# A nanobody against the sensory rhodopsin transducer

The target is the bacterial sensory rhodopsin transducer.

Target sequence: MNKEIGAKIWLIPDAYLPEIGDPNLPSHESTCILNVNDKPAKVKFTFYFEDRDPIESKEIIVLPERTWHVRLDKSEEILGVKLERNVPFAIKVESDVKIVVQHSRLDTRQPNLSYMTAIAWNVD

Starting nanobody, numbered sequentially along the chain: QVQLVESGGGLVQAGGSLRLSCAASGFTSPIKAMAWYRQAPGKEREWVAAIYFYDDATKYADSVKGRFTISRDNAKNTVYLQMNSLKPEDTAVYYCYVQSEPQYWGQGTQVTVSA

The two are predicted to dock like this:
């Protein structure tokens, strides 16, 4: 009936920006957000670290029935938070409407390239 | 550099019409969508309408469906919000929003609807 799909809280315990590698194809991570609702999602990130307090982002908006692949190597301009390479961190993604979150990493430090992707852990 | 210029706000009687414009310039990343939000005093900013640049698809908040129309000029990065049958509860500052990387907000234009 009014079946919302997804969750409002998502956790990504393993996040990491590798060293740039190829400067023409820099290593990066993307947090990919899918909003299947007919209203916009207001989304906030919180970054957790091993050695310092968490940092909250500015809110971003994923418009109705759209996706945004948020590049974490561009986090300062998109989210208002500068993320350092070679520093492990974790991510909480919060939304006022249900969304689906996937994260991925491209590592270009080696010529064969390495990538990984996983659906984030949802908290209903 | 990046500029969002909103215009068309003003004072209008209930039942009247206004047309808002938002001209976007100086973008280096592709604009994927533009939208209108509004904020009444003491309330949170709320979404009004969006238009997606790929196919000019439109979406509207329930409170404005049938009264408001979002459109754009295909030749330029300008979107319009035609507001008809205005009600006092439409009184707000109207903000232009641009979905690109990064996202951008306009400075707002006041719309006041008198009884």
């Amino acid at each position: 009936m009014n079946k919302e799909i997804g969750a409002k809280i998502w956790l990504i315990p393993d996040a990491y920006l590798p060293e740039i590698g190829d400067p023409n194809l820099p290593s990066h991570e993307s947090t990919c957000i899918l909003n299947v609702n007919d209203k916009p999602a207001k989304v906030k990130f919180t970054f957790y670290f091993e050695d310092r307090d968490p940092i909250e982002s500015k809110e971003i908006i994923v418009l109705p029935e759209r996706t945004w692949h948020v590049r974490l190597d561009k986090s300062e301009e998109i989210l208002g938070v500068k993320l350092e390479r070679n520093v492990p961190f974790a991510i909480k993604v919060e939304s006022d409407v249900k969304i689906v979150v996937q994260h991925s990493r491209l590592d270009t430090r080696q010529p064969n390239l390495s990538y990984m992707t996983a659906i984030a852990w949802n908290v209903d | 550099q990046v500029q969002l210029v909103e215009s068309g706000g003003g004072l209008v009687q209930a039942g009247g019409s206004l047309r808002l414009s938002c001209a976007a310039s100086g973008f280096t990343s592709p604009i994927k969508a533009m939208a209108w939000y509004r904020q009444a005093p003491g309330k949170e900013r709320e979404w009004v309408a969006a238009i997606y640049f790929y196919d000019d698809a439109t979406k509207y908040a329930d409170s404005v469906k049938g009264r408001f129309t979002i459109s754009r000029d295909n030749a330029k990065n300008t979107v319009y919000l035609q507001m008809n049958s205005l009600k006092p509860e439409d009184t707000a500052v109207y903000y232009c929003y641009v979905q690109s990387e990064p996202q951008y907000w306009g400075q707002g234009t006041q719309v006041t609807v008198s009884a």

All structures and binding outcomes described here come from computation, not experiment.

## CDR2 and the target's Leu63–Arg66 segment

The binder with Y52L+K59R was predicted to bind less avidly than the starting design, which remained the template, the best design so far. Tyr52 had lain against the target's Leu63 and Arg66 and hydrogen-bonded to the backbone of Pro64; leucine kept only the Arg66 contact. Arg59 preserved the salt bridge to target Glu65 but lost lysine's packing against Pro64 and Glu65. Either loss could have contributed.

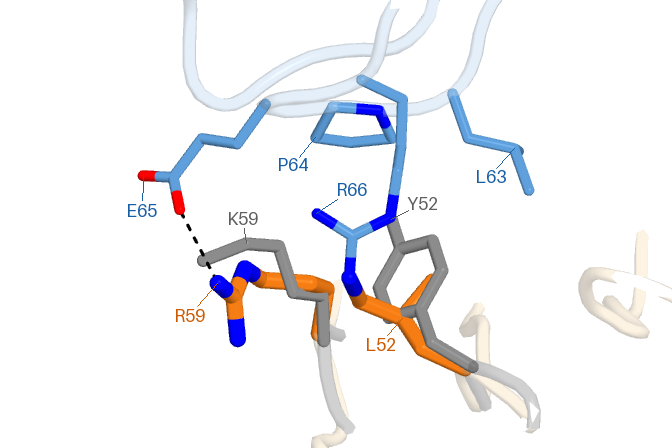
Y52L+K59R beside target Leu63, Pro64, Glu65 and Arg66, with old side chains in gray, new ones in orange and target residues in blue. Throughout, dashed lines are the polar contacts of just the one model drawn; the discussion ignores those that don't recur across predictions.

## CDR3 and the target surface around Ile61 and Trp68

The Y97V+E101M variant engaged the target far less strongly than the template in the prediction. Tyr97 had covered the target's Ile61 and Leu63, while Glu101 had hydrogen-bonded to Trp68 and rested against Trp68 and Ile78. The variant could not be placed reliably on the target, so its contacts offered no explanation.

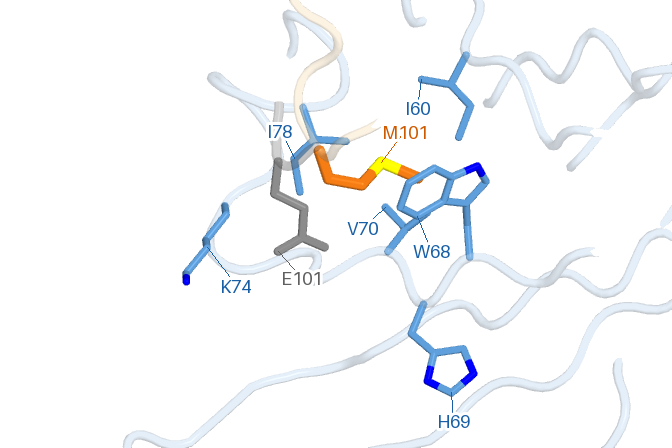
E101M with target Trp68, His69, Val70, Lys74 and Ile78.

With Q99H, predicted binding improved. Histidine touched the same target residues as glutamine, Leu63 and Trp68. Its flat, more rigid ring may have fitted that surface better, though the contacts alone did not show why. Q99H was carried forward into the template.

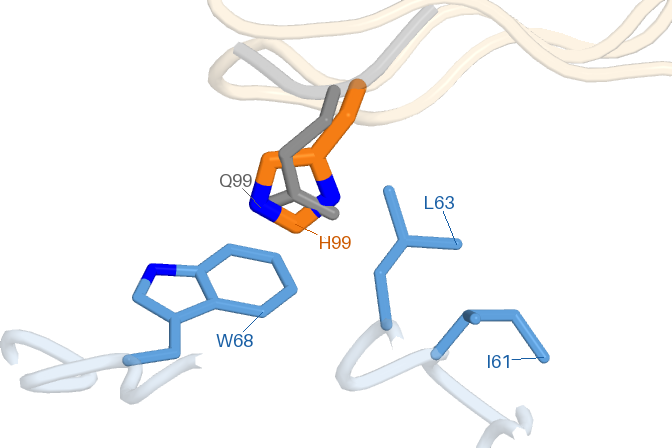
Q99H with target Ile61, Leu63 and Trp68.

The binder with Y97N+E101Q was expected to bind far less avidly than the template. The short, polar Asn97 made no stable contact where tyrosine had reached two hydrophobic target side chains. Gln101 stayed against the target's Trp68 and Ile78, with its hydrogen bond now going to the His69 backbone. Binder Tyr37 and Trp105 picked up target Ile61, and Ala50 picked up Leu63, apparently without making up the loss.

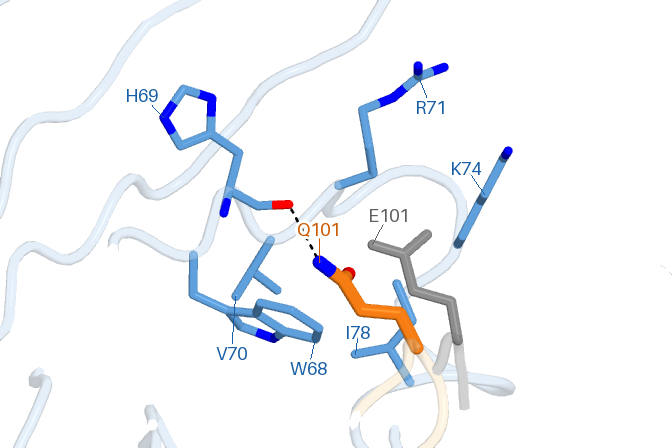
E101Q with target Trp68, His69, Val70 and Ile78.

The Y97M+E101M variant was modelled as engaging the target about as strongly as the template and was not adopted. Met97 still reached target Ile61, and binder His99 added packing and a backbone hydrogen bond there. Met101 gave up the hydrogen bond to target Trp68 but spread across Trp68, His69, Val70 and Ile78. The contrast with Y97V+E101M suggested that position 97 needed a long hydrophobic side chain, although that earlier variant also lacked His99.

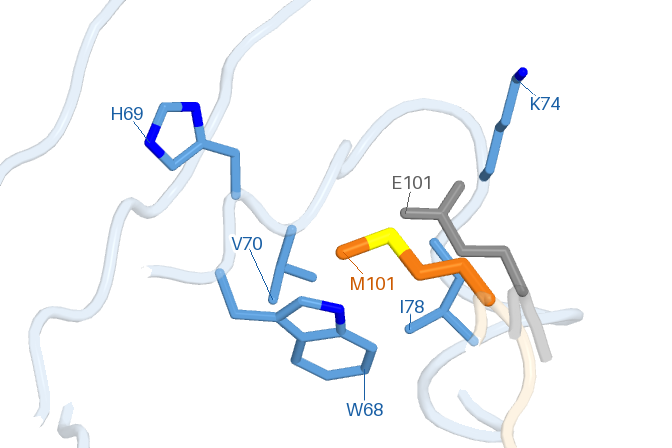
E101M with target Trp68, His69, Val70, Lys74 and Ile78.

## CDR2 and CDR3, from target Arg66 to the Glu77–Ile78 helix

With Y52Q+Q103S, computed binding weakened. Gln52 hydrogen-bonded to target Arg66 but gave up tyrosine's contacts with Leu63 and Pro64. Gln103 had lain against the target's Ile60 and Trp68 and bonded to the backbone of Ile61, whereas the shorter serine only grazed Trp68. Binder Glu101 also lost target Ile78, while Tyr37 and Trp105 gained Ile61. Losing the link from position 103 to the target strand was a plausible cost, but it was not tested alone.

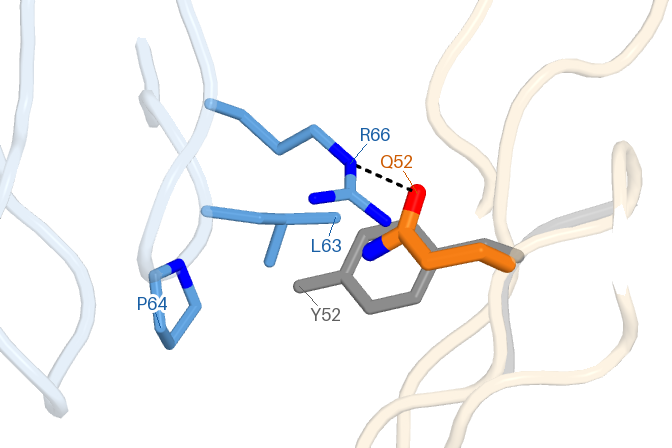
Y52Q with target Leu63, Pro64 and Arg66.

The binder with T58K+P102Q was predicted to bind about as avidly as the template, which stayed unchanged. Neither threonine nor lysine at CDR2 position 58 made lasting contact with the target, and Gln102 lay against target Glu77 as proline had. Elsewhere in CDR3, Tyr97 gained a hydrogen bond to the target's Ile61 backbone, while His99 left Leu63 and Glu101 left Trp68. These changes may have roughly cancelled.

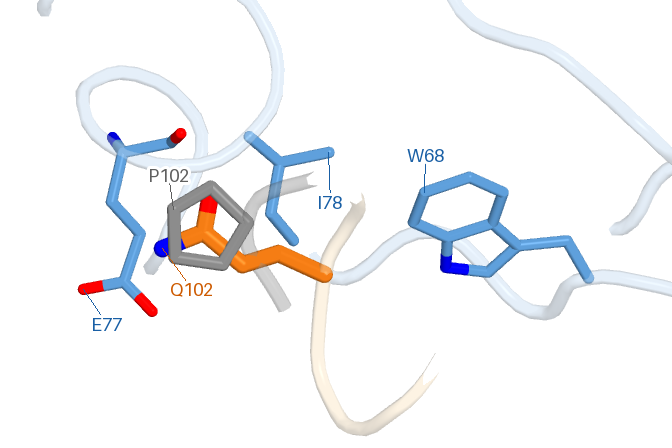
P102Q with target Trp68, Glu77 and Ile78.

The Y52D+P102H variant engaged the target less strongly than the template in the model. Asp52 traded tyrosine's contacts with target Leu63 and Pro64 for a salt bridge to Arg66. His102 hydrogen-bonded to target Glu77 and also reached Ile78. Binder Tyr37 and Tyr97 gained contacts with target Ile61, His99 left Leu63, and Glu101 moved from Trp68 to Lys74. The new polar interactions did not add up to a better interface.

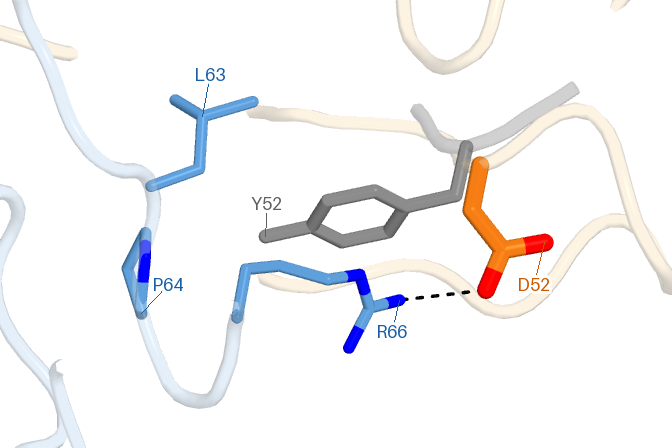
Y52D with target Leu63, Pro64 and Arg66.

With Y52D+P102A, predicted binding improved, and both substitutions joined Q99H in the template. Asp52 again paired with target Arg66, and Ala102 sat against Glu77 and Ile78. Binder Tyr37 and Trp105 closed onto target Ile61 and Tyr97 bonded to its backbone, while His99 lost Leu63 and Glu101 lost Trp68. This variant differed from the previous one only at position 102, so alanine suited that site better than histidine, perhaps because a small side chain let the loop settle against the helix.

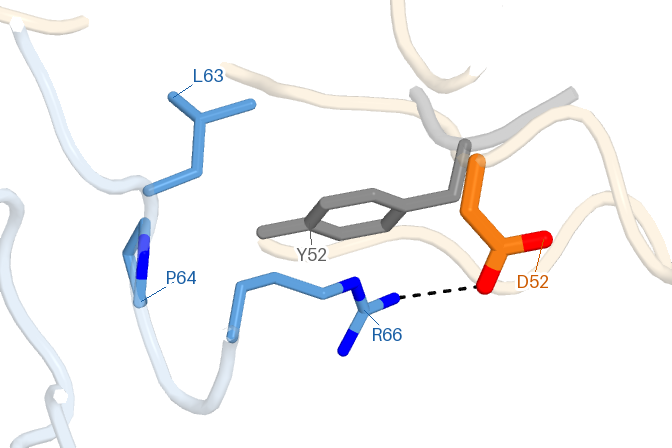
Y52D with target Leu63, Pro64 and Arg66.

## CDR1 and CDR3 near target Leu63 and Trp68

The binder with Y97V+H99Y was expected to bind far less avidly than the template. Val97 kept none of tyrosine's interactions with target Ile61 and Leu63. Tyr99 extended over both residues as well as Trp68, and binder Gln103 also touched Ile61, but Asp52 lost its packing against target Arg66 and Gln103 lost its bond to the Glu59 backbone. An aromatic ring at 99 apparently could not stand in for the one removed from 97.

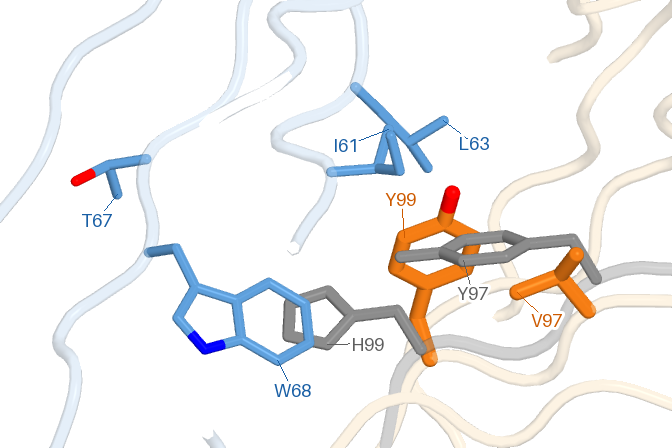
Y97V+H99Y with target Ile61, Leu63, Thr67 and Trp68.

The A33F+A102G variant was computed to engage the target far less strongly than the template. Ala33, in CDR1, had only brushed target Leu63, and Ala102 had rested against Glu77 and Ile78. No dependable model of the complex emerged. Phenylalanine may have crowded the interface, or glycine may have loosened CDR3, but the two effects could not be separated.

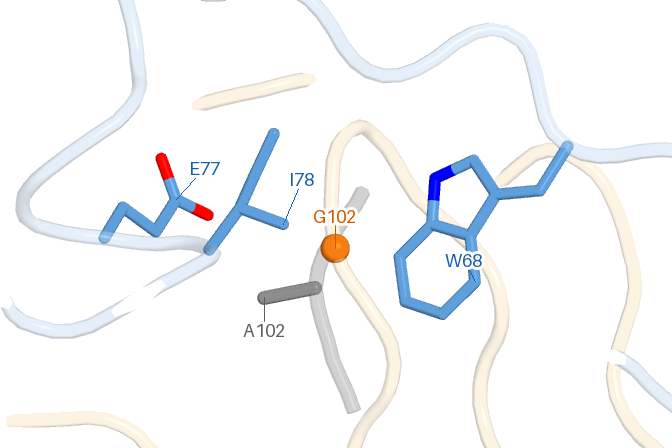
A102G with target Trp68, Glu77 and Ile78.

With H99I, predicted binding weakened sharply. Isoleucine kept histidine's contact with target Trp68 and added Leu63, so the contacts did not account for the drop. One possibility was that a bulky branch next to the backbone fitted this position poorly, however hydrophobic the neighboring surface.

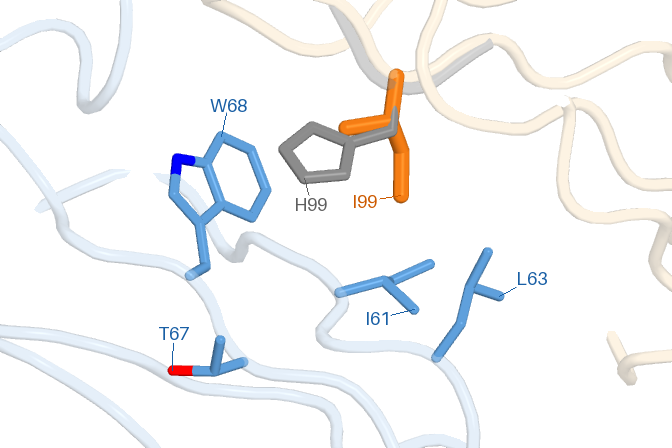
H99I with target Ile61, Leu63, Thr67 and Trp68.

## Side chains around target Arg66

The binder with D52T was predicted to bind about as avidly as the template, and Asp52 was retained. Threonine stayed against target Arg66 and replaced the salt bridge with a hydrogen bond. A negative charge therefore seemed unnecessary at this position.

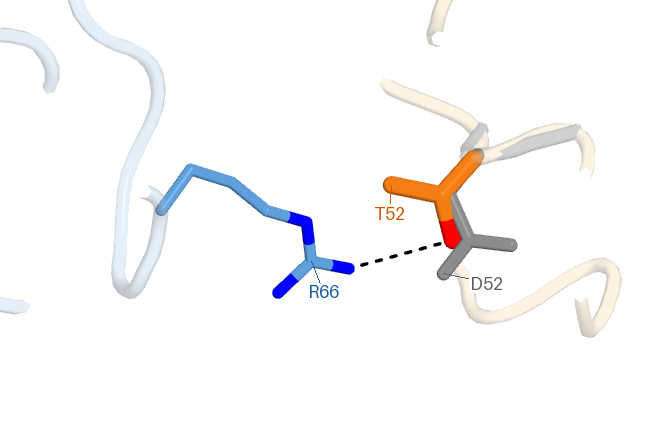
D52T with target Arg66.

The H99E variant engaged the target less strongly than the template in the prediction. Glutamate abandoned target Trp68 and formed a salt bridge with Arg66. Binder Asp52 lost its packing against that arginine, and Tyr97 and Gln103 lost their hydrogen bonds to the target backbone at Ile61 and Glu59, respectively, although Gln103 gained packing against Ile61. The new ion pair appeared to draw CDR3 away from more useful interactions.

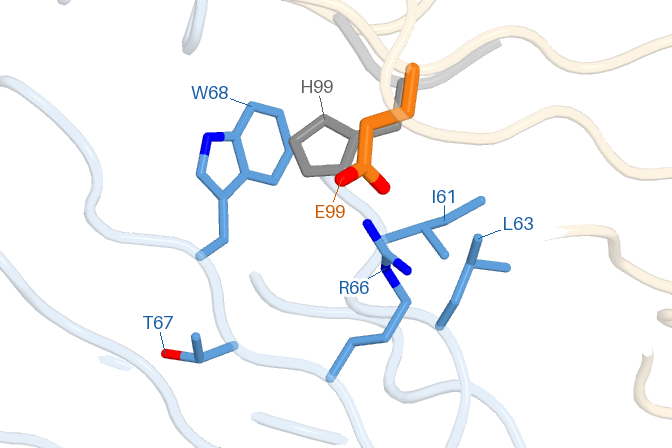
H99E with target Leu63, Arg66 and Trp68.

With D52A, modelled binding held roughly steady, and the template again kept Asp52. Alanine made only glancing contact with target Arg66 and could form no salt bridge. That bridge probably contributed little, as can happen when charged groups are nearly as well satisfied by water. This also pointed to P102A as the likelier source of the earlier gain from Y52D+P102A.

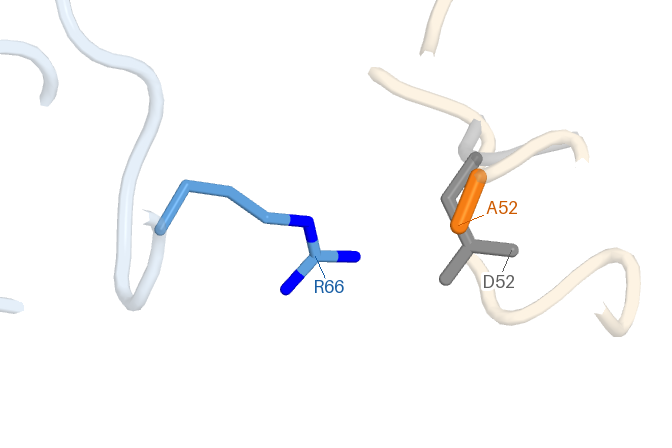
D52A with target Arg66.

## CDR3 near target Lys74 and Glu77

The binder with E101W was expected to bind far less avidly than the template. In this template, Glu101 lay against target Lys74 and formed a salt bridge with it. Tryptophan touched the target's Arg71 and Lys74 but could not pair with either charge. Since methionine had been tolerated in an earlier background, the ring's rigid bulk may have mattered alongside the lost charge.

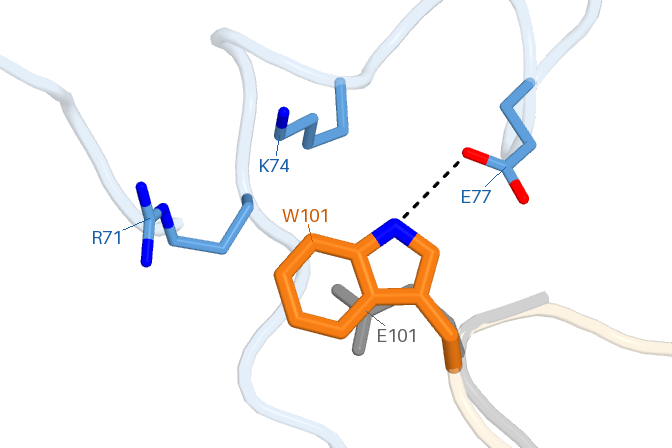
E101W with target Arg71, Lys74 and Glu77.

The E101S+A102Y variant was modelled as engaging the target far less strongly than the template. Ser101 lost the salt bridge to target Lys74 and only skimmed Trp68 and Ile78. Tyr102 covered the target's Lys74, Glu77 and Ile78, more than alanine had, but binder Tyr97 lost its hydrogen bond to the Ile61 backbone. Both the missing ion pair and a loop displaced by the larger side chain were possible causes.

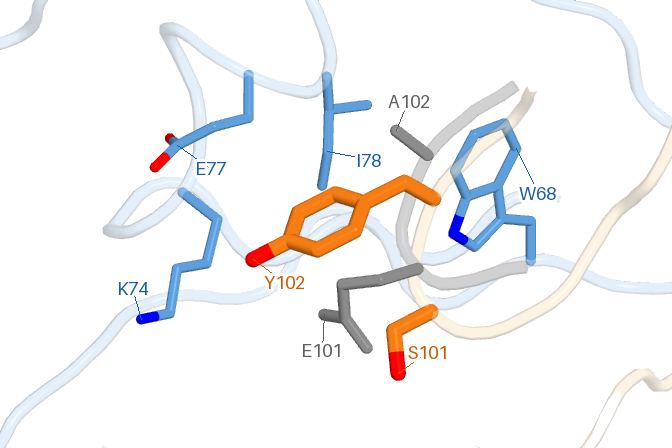
E101S+A102Y with target Trp68, Lys74, Glu77 and Ile78.

## Binder positions 50 and 99

With A50F+H99R, predicted binding improved, and both substitutions were carried forward. Ala50, in CDR2, had scarcely reached target Leu63. Phenylalanine lay against Leu63, Pro64 and Arg66, the same residues that Tyr52 had once contacted. Arg99 kept histidine's contact with target Trp68, an aromatic partner that suits arginine's flat, charged end. The added coverage by Phe50 was an appealing explanation, but neither substitution was tested alone.

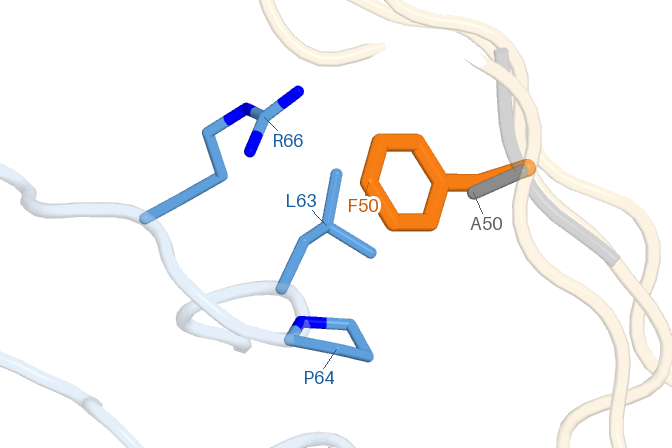
A50F with target Leu63, Pro64 and Arg66.

## The interface as a whole

The best design overall carried A50F+Y52D+Q99R+P102A relative to the starting nanobody. It was predicted to bind far better than the start, with a confidently modelled interface.

Its sequence: QVQLVESGGGLVQAGGSLRLSCAASGFTSPIKAMAWYRQAPGKEREWVAFIDFYDDATKYADSVKGRFTISRDNAKNTVYLQMNSLKPEDTAVYYCYVRSEAQYWGQGTQVTVSA

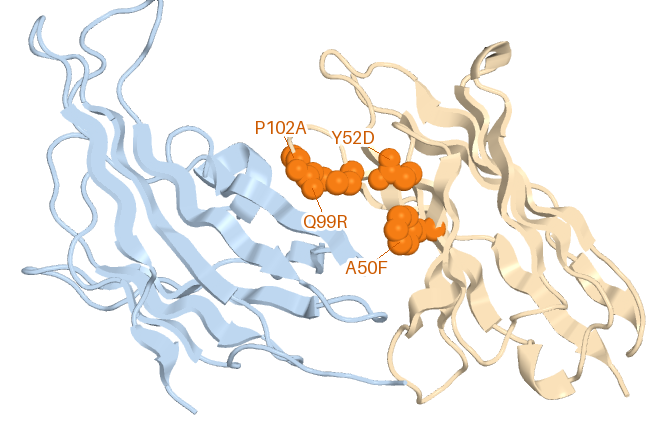
The whole final complex, with the target in pale blue, the binder in pale orange and side chains that differ from the start as orange spheres.

The predictions favored thorough coverage of the target's Ile61, Leu63 and Pro64 by large hydrophobic side chains. Binder Tyr97 and Phe50 supplied this, supported by framework Tyr37 and Trp105 at Ile61 and Trp47 at Pro40 and Pro64. Methionine was a workable alternative at 97 in one pairing, whereas every variant with valine or asparagine there fared much worse.

At target Trp68, the predictions favored histidine at binder position 99, or arginine together with Phe50, and disfavored isoleucine and glutamate. Binder Gln103 appeared worth keeping for its hydrogen bonds to the target backbone at Glu59 and Ile61. Against the helix at Glu77 and Ile78, the best designs had a small alanine at 102, and binder Tyr104 added a hydrogen bond to Glu77. Histidine at 102 did worse than alanine, while glycine and tyrosine appeared only in poorly performing pairs.

The favored design also matched the surrounding charges, pairing binder Glu101 with target Lys74, Glu44 with Lys42, and Lys59 with Glu65. Tryptophan at 101 was strongly disfavored. Position 52 was permissive once Ala102 was present, accepting aspartate, threonine or alanine opposite target Arg66. Overall, the predictions favored a covered hydrophobic strand and intact backbone hydrogen bonds from CDR3 over extra bulk or ion pairs gained at their expense.